# Side-chain recognition between a minibinder and a LytTR-type domain

The target was an HTH LytTR-type domain-containing protein from Erysipelotrichales.

Target sequence: MKISIEEVKECEEVEIIIRCPIQNQDINKIIELLEHDSIKLQCKKERDIYQVNIVDIYYIETIDEKTFAYSRDDVYEVSKKLYELEKKLNSHGFIRISKSCLLNLEYLDHIRALLNGKYEATLLNQEKLIISRKYITDFKKAFEG

Starting minibinder: SYYSPDELKFIFDEVYFLLIKRDDVLFNAPDTPEVREAEEELDRMFALRNMYKSKFQRGQLTDEDAERLIDLYRELQ

Here is the predicted structure of the unmutated complex.
């Protein structure tokens, strides 16, 4: 199998071109793998239902037994409980930072220590989240990785 | 609707600061049920402020949300 990469500045999204003499089951397995990289959550905004790709989610937080997912441009409600989401998303870079919050490490810019053994996480969009003392040990293991 | 966007930005920053101060007060407190309850309430207040800030940044903050943010601010003062 030959793999080549071409950078094209006019390209607006990644293109994958498979050149083959015939599309056989090996090619179909490659296509399936590429399509299964996407995990989506069913989310609600107002009355509309969306399938939101988890790569677009900055963090997930529970307030008064309602769970919210925060993307760049939107705040969605999610019907799943935080513990269910933690179990599903832990292998995809989400980590618990407090009793009520899951952070996507892909959107973490930096952390700094606070006076009382907590940490402040600053996200790429400059939002600030608190990492609770109880979760800092597990967080550091994932962050340092 | 009572507050301009700049006034709301100031209030978000003040609420964050006041919540950090309350966290400092709880820092050396003994591990009692009352302290644990106060820490859970503080975590809830951080989460509420985060939600309102996120809605504000995305143009989704309602007048009712703003009133609740102001109530939180007054409670913390």
């Amino acid at each position: 199998m030959k793999i080549s990469i071409e950078e094209v500045k006019e390209c607006e999204e990644v293109e994958i071109i498979i050149r083959c003499p015939i599309q056989n089951q090996d090619i179909n397995k490659i296509i399936e793998l590429l399509e299964h990289d996407s995990i989506k959550l069913q989310c609600k905004k107002e009355r509309d239902i969306y399938q939101v790709n988890i790569v677009d989610i900055y963090y997930i937080e529970t307030i008064d037994e309602k769970t919210f997912a925060y993307s760049r441009d939107d705040v969605y409600e999610v019907s799943k409980k935080l513990y269910e989401l933690e179990k599903k998303l832990n292998s995809h870079g989400f980590i618990r930072i407090s009793k009520s919050c899951l952070l996507n490490l892909e959107y973490l810019d930096h952390i700094r220590a606070l006076l009382n053994g907590k940490y402040e996480a600053t996200l790429l969009n400059q939002e600030k989240l608190i990492i609770s003392r109880k979760y800092i040990t597990d967080f550091k293991k994932a962050f340092e990785g | 609707s009572y507050y301009s966007p700049d006034e709301l930005k100031f209030i978000f920053d003040e609420v964050y600061f006041l919540l950090i101060k309350r966290d400092d007060v709880l820092f050396n407190a003994p591990d009692t049920p009352e302290v644990r309850e106060a820490e859970e309430e503080l975590d809830r207040m951080f989460a509420l402020r985060n939600m309102y800030k996120s809605k504000f940044q995305r143009g989704q903050l309602t007048d009712e949300d703003a009133e609740r943010l102001i109530d939180l601010y007054r409670e913390l003062q």

All structures and binding effects described here were computed, and only experiments could confirm them.

## The binder's loops and the contact with target Ile63

The first mutant changed binder tyrosine 2 to asparagine, and predicted binding was essentially unchanged. Neither side chain made a lasting target contact from this loop position. A salt bridge appeared elsewhere, between binder Glu39 and target Arg133, but the starting design remained the parent, the best design so far and the basis for the next edit.

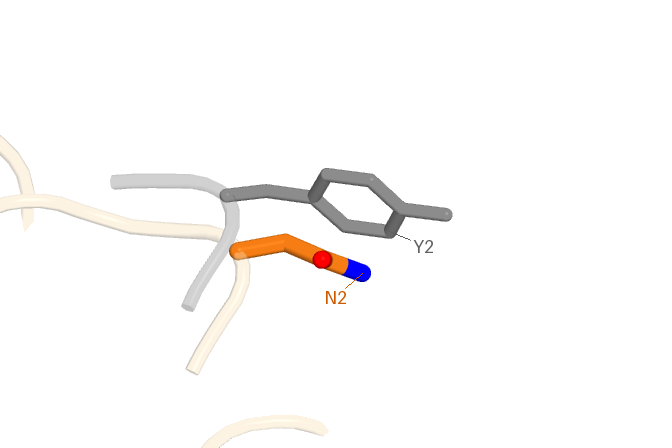
Tyrosine 2 to asparagine, with the old side chain gray and the new one orange; target residues, blue in close-ups, are too distant to appear here. Throughout, dashed lines are the polar contacts of just the one model drawn; the description keeps to bonds found in a majority of the models.

Changing glutamine 60 to arginine, in another loop, also had no clear predicted effect. Gln60 had grazed target Lys45, Asp74 and Val75. Arginine formed a salt bridge with Asp74 and a hydrogen bond to the target's Asp73 backbone, but its positive charge lay near Lys45, which may have cancelled the benefit.

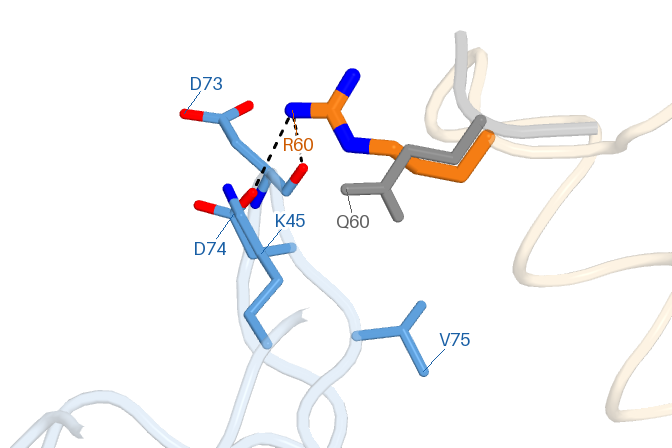
Glutamine 60 to arginine, with target Lys45, Asp73, Asp74 and Val75.

The edit of leucine 48 to phenylalanine, in helix 2, was predicted to destabilize the complex. Leu48 had rested against target Ile63. The mutant could not be placed reliably, so a poor fit of the larger, rigid ring is only an inference.

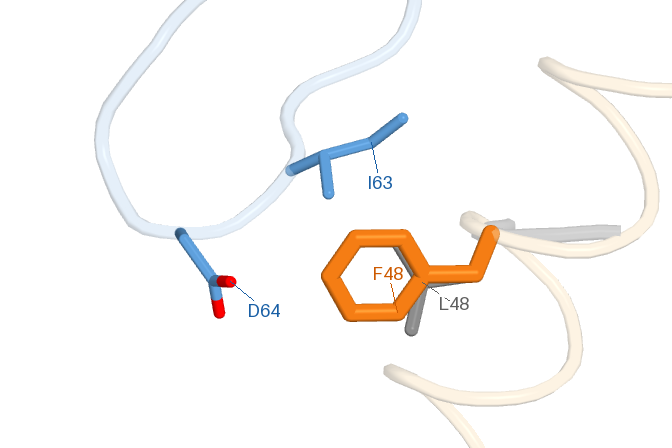
Leucine 48 to phenylalanine, with target Ile63 and Asp64.

## Helix 1 and the target's Asn116 loop

Trimming isoleucine 11 to valine left predicted binding about where it was. Neither residue engaged the target steadily, and helix 1 apparently tolerated the smaller branched side chain.

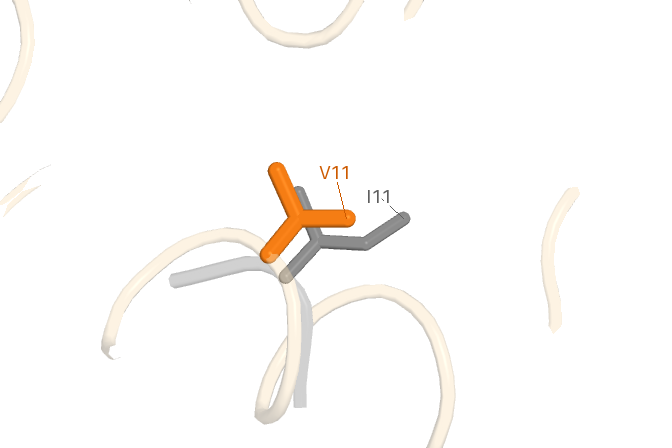
Isoleucine 11 to valine, with no target residue near enough to show.

Aspartate 24 to serine, farther along helix 1, was expected neither to help nor to hurt. Asp24 had brushed target Leu115 and Asn116, and serine kept only the faint contact with Asn116. The negative charge seemed dispensable here, and the parent stayed the same.

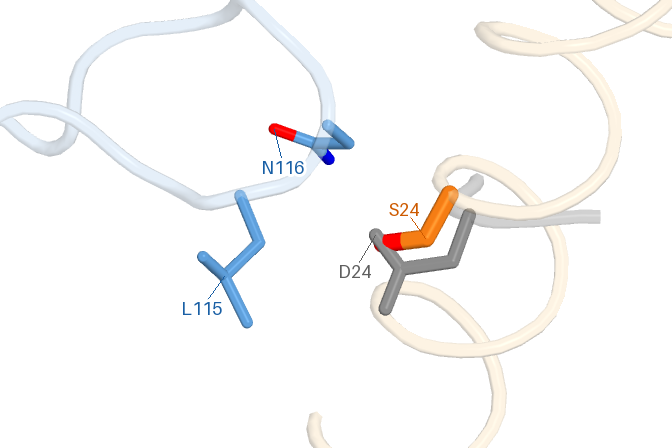
Aspartate 24 to serine, with target Leu115 and Asn116.

## The helices and the target's strands

With alanine 47 changed to aspartate, predicted binding was much weaker. Ala47, in helix 2, had nestled against Glu61 and Ile63 on a target strand. No dependable bound structure emerged for the mutant, but a carboxylate there would probably be repelled by the glutamate and poorly hydrated beside the isoleucine.

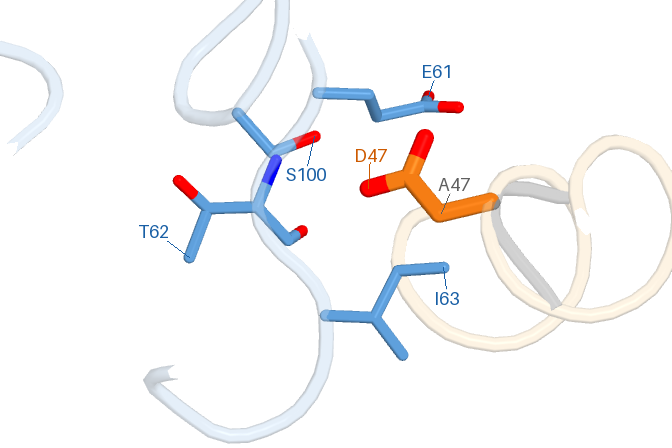
Alanine 47 to aspartate, overlaid on the parent's pose, with target Glu61, Thr62, Ile63 and Ser100.

The next mutant combined aspartate 24 to threonine with glutamate 40 to serine, and predicted binding was stronger. Thr24 lost the light contact with target Leu115 and still skimmed Asn116. In helix 2, Ser40 gave up a marginal contact with target Lys99, while binder Arg44 gained packing against target Asp64, its salt-bridge partner. These small shifts did not clearly explain the gain, and neither edit was tested alone. Both were carried into the new parent.

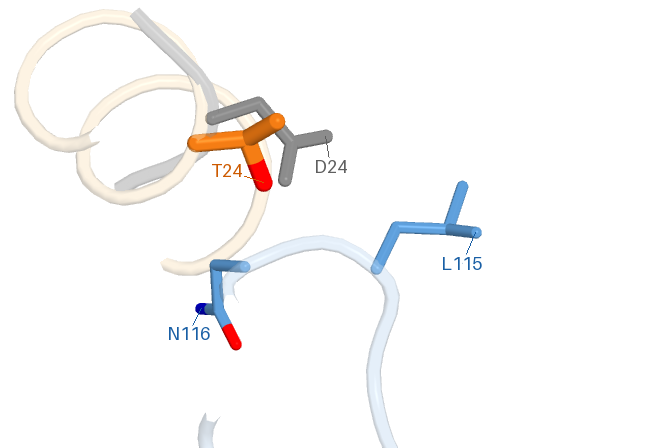
Aspartate 24 to threonine, with target Leu115 and Asn116.

Tyrosine 16 to arginine, together with asparagine 50 to lysine, was predicted to destabilize the complex severely. From helix 1, Tyr16 had hydrogen-bonded to target Glu120 and lain against Lys128 and Ile130. From helix 2, Asn50 had lightly touched target Tyr59, Glu61, Lys128 and Leu129. The mutant's placement was uncertain. Losing the ring or adding positive charges near Lys128 could have been responsible, but the effects of the edits could not be separated.

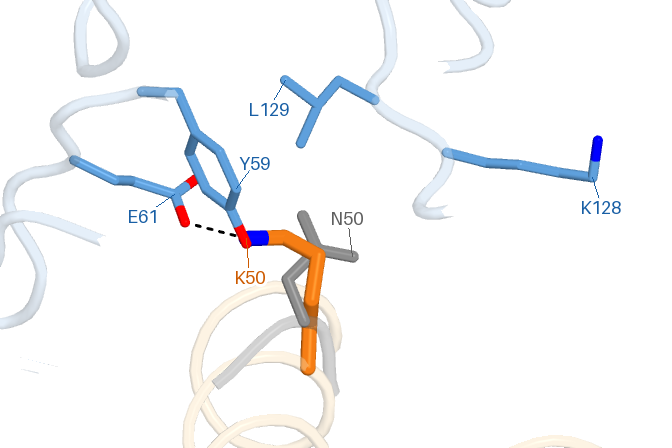
Asparagine 50 to lysine, with target Tyr59, Glu61, Lys128 and Leu129.

Changing methionine 51 to tyrosine, in helix 2, made predicted binding much stronger. Met51 had occupied a hydrophobic patch formed by Ile63, Phe68 and Tyr70 on the target's strands. Tyrosine kept those contacts and also reached target Val75. Its broad ring probably covered this partly aromatic surface more fully than the flexible methionine had. This mutant became the parent.

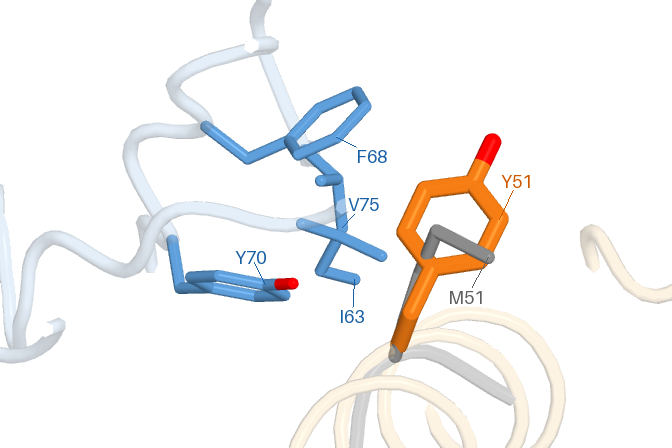
Methionine 51 to tyrosine, with target Ile63, Phe68, Tyr70 and Val75.

## Around target Asn116 and Arg133

Phenylalanine 27 to tyrosine, in helix 1, made little difference to predicted binding. Either ring leaned on target Asn116 and Arg133, and the added hydroxyl found no new partner. Phe27 was retained.

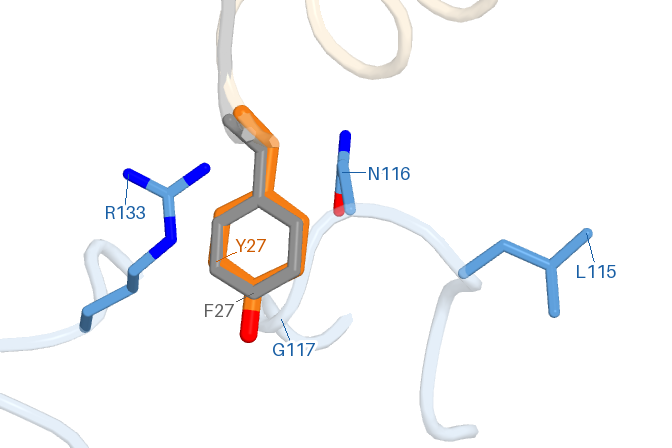
Phenylalanine 27 to tyrosine, with target Leu115, Asn116, Gly117 and Arg133.

Pairing phenylalanine 27 to methionine with glutamate 39 to aspartate was expected to hurt binding. Met27 still met target Asn116 but no longer packed against Arg133. In helix 2, Glu39 had formed a salt bridge with that same arginine, whereas the shorter Asp39 only grazed it and target Lys118. Both edits thus loosened the hold on Arg133, a plausible cause of the loss, although their separate shares were unknown.

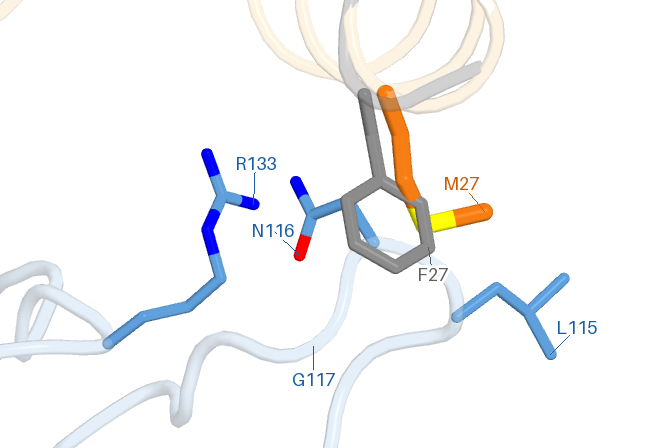
Phenylalanine 27 to methionine, with target Leu115, Asn116, Gly117 and Arg133.

When phenylalanine 27 to tyrosine was combined with lysine 55 to arginine, the predicted stability of the complex hardly moved. Tyr27 again preserved the ring's contacts, and Arg55 in helix 2, like the lysine, only just reached target Val75. Binder Arg58 lost its packing against target Asp73 without evident cost. Neither edit was kept.

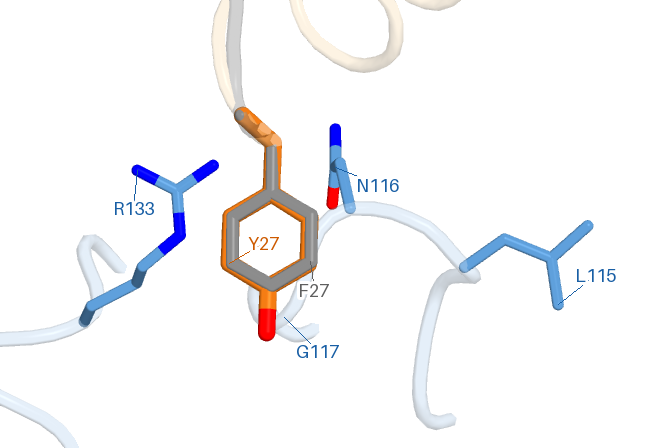
Phenylalanine 27 to tyrosine in the double mutant, with target Leu115, Asn116, Gly117 and Arg133.

## Near target Leu114 and Glu127

Isoleucine 20 to tyrosine, with arginine 58 to glutamine, left predicted binding level with the parent's. Ile20, in helix 1, had loosely contacted target Leu114, Asn116 and Ile130, while tyrosine packed against Leu114 and hydrogen-bonded to the Leu115 backbone. In helix 2, Gln58 kept the hydrogen bonds to the backbone of target Ser71 and Arg72 and still lay along that loop, but the salt bridge to target Glu127 was gone.

Elsewhere, binder Lys53 gained packing against target Glu127, and binder Gln60 a hydrogen bond to target Lys45. Binder Asp23 lost its packing against target Lys118, and binder Ser54 its hydrogen bond to target Tyr59. Gains and losses may have balanced, and the parent was retained.

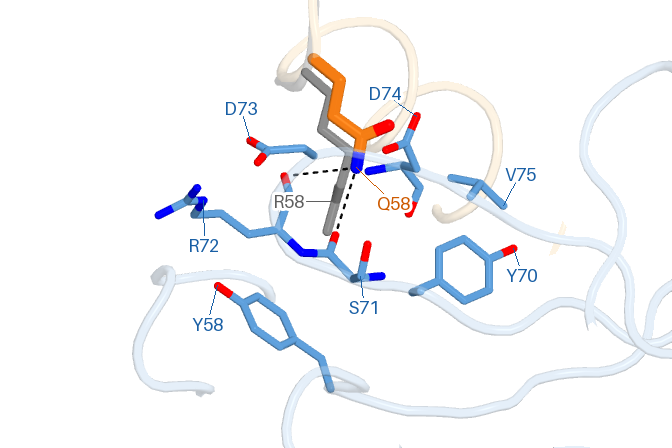
Binder arginine 58 to glutamine, with the target's Tyr58 and its stretch from Tyr70 to Val75.

Predicted binding was weaker after the edit of isoleucine 20 to threonine. The smaller, more polar residue lost the light contacts with target Leu114, Asn116 and Ile130. Hydrophobic bulk here may have mattered more than such loose contacts suggested, which would also fit the tolerance of tyrosine in the preceding mutant.

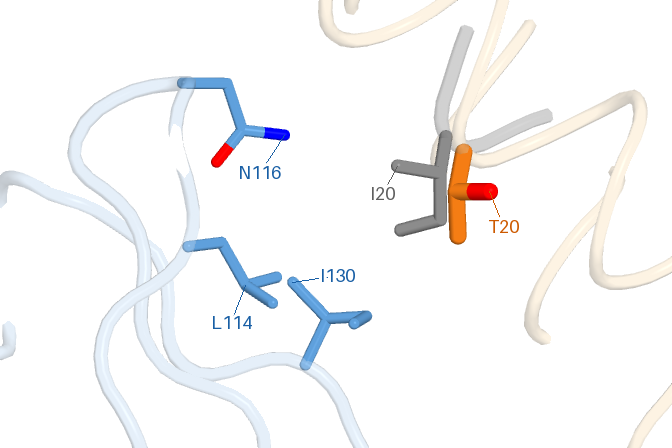
Isoleucine 20 to threonine, with target Leu114, Asn116 and Ile130.

Serine 54 to alanine, in helix 2, was predicted to stabilize the complex. Ser54 had hydrogen-bonded to target Tyr59 and Glu127 and packed against Tyr70, and alanine kept only the packing. The contacts alone therefore did not explain the gain. Alanine favors helices, and the serine's hydrogen bonds may not have repaid the cost of stripping water from its hydroxyl. The edit joined the parent.

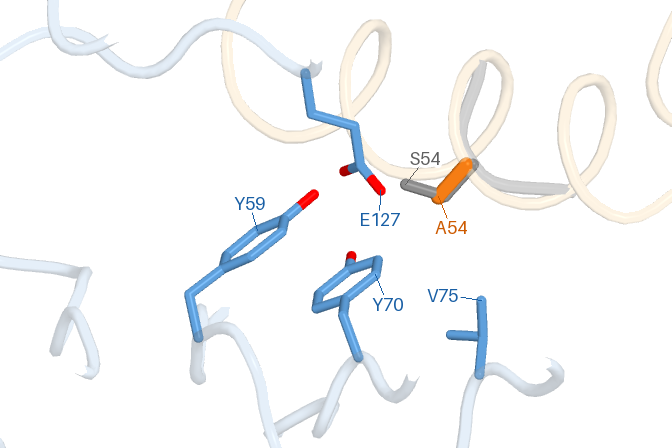
Serine 54 to alanine, with target Tyr59, Tyr70, Val75 and Glu127.

Phenylalanine 10 to tyrosine, along with glutamine 57 to asparagine, was predicted to be roughly neutral. Position 10, in helix 1, had no persistent target contact with either ring. In helix 2, Asn57 replaced glancing contacts with target Asn125 and Glu127 by a hydrogen bond to Glu127, perhaps worth little in competition with water. These edits were not carried forward.

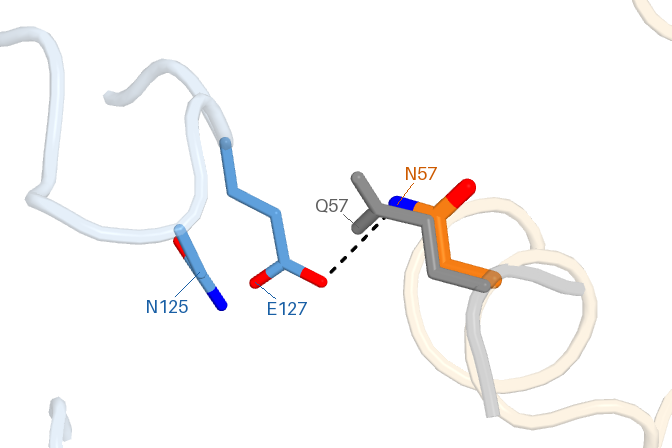
Glutamine 57 to asparagine, with target Asn125 and Glu127.

## The whole interface

The best design carried aspartate 24 to threonine, glutamate 40 to serine, methionine 51 to tyrosine and serine 54 to alanine. Its predicted binding was much stronger than the starting design's, and its interface was modelled with confidence.

Final minibinder: SYYSPDELKFIFDEVYFLLIKRDTVLFNAPDTPEVREAESELDRMFALRNYYKAKFQRGQLTDEDAERLIDLYRELQ

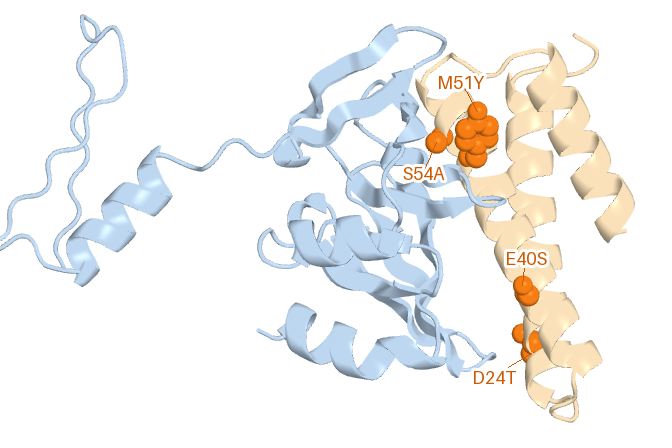
The final complex, with the target pale blue, the binder pale orange and the side chains that differ from the start as orange spheres.

The predictions favored a closely fitted, largely nonpolar face on helix 2. This meant tyrosine at binder position 51 over target Ile63, Phe68, Tyr70 and Val75, small alanines at 47 and 54, and leucine at 48. On helix 1, they favored keeping Tyr16 against target Glu120 and Ile130, hydrophobic bulk at 20, and an aromatic ring at 27 beside target Arg133, although the evidence for 16 and 27 rested on paired edits. Thr24 and Ser40 were likewise favored as a pair.

Polar contacts surrounded this core in the final model. Binder Asp23 and Asp43 paired with target Lys118, binder Arg44 with target Asp64, and binder Arg58 with target Glu127. Extra polar bonds from positions 57 and 60 brought no clear predicted gain.

The predictions argued most strongly against aspartate at 47 and the combination of Arg16 and Lys50. They also disfavored phenylalanine at 48, threonine at 20, and Met27 together with Asp39.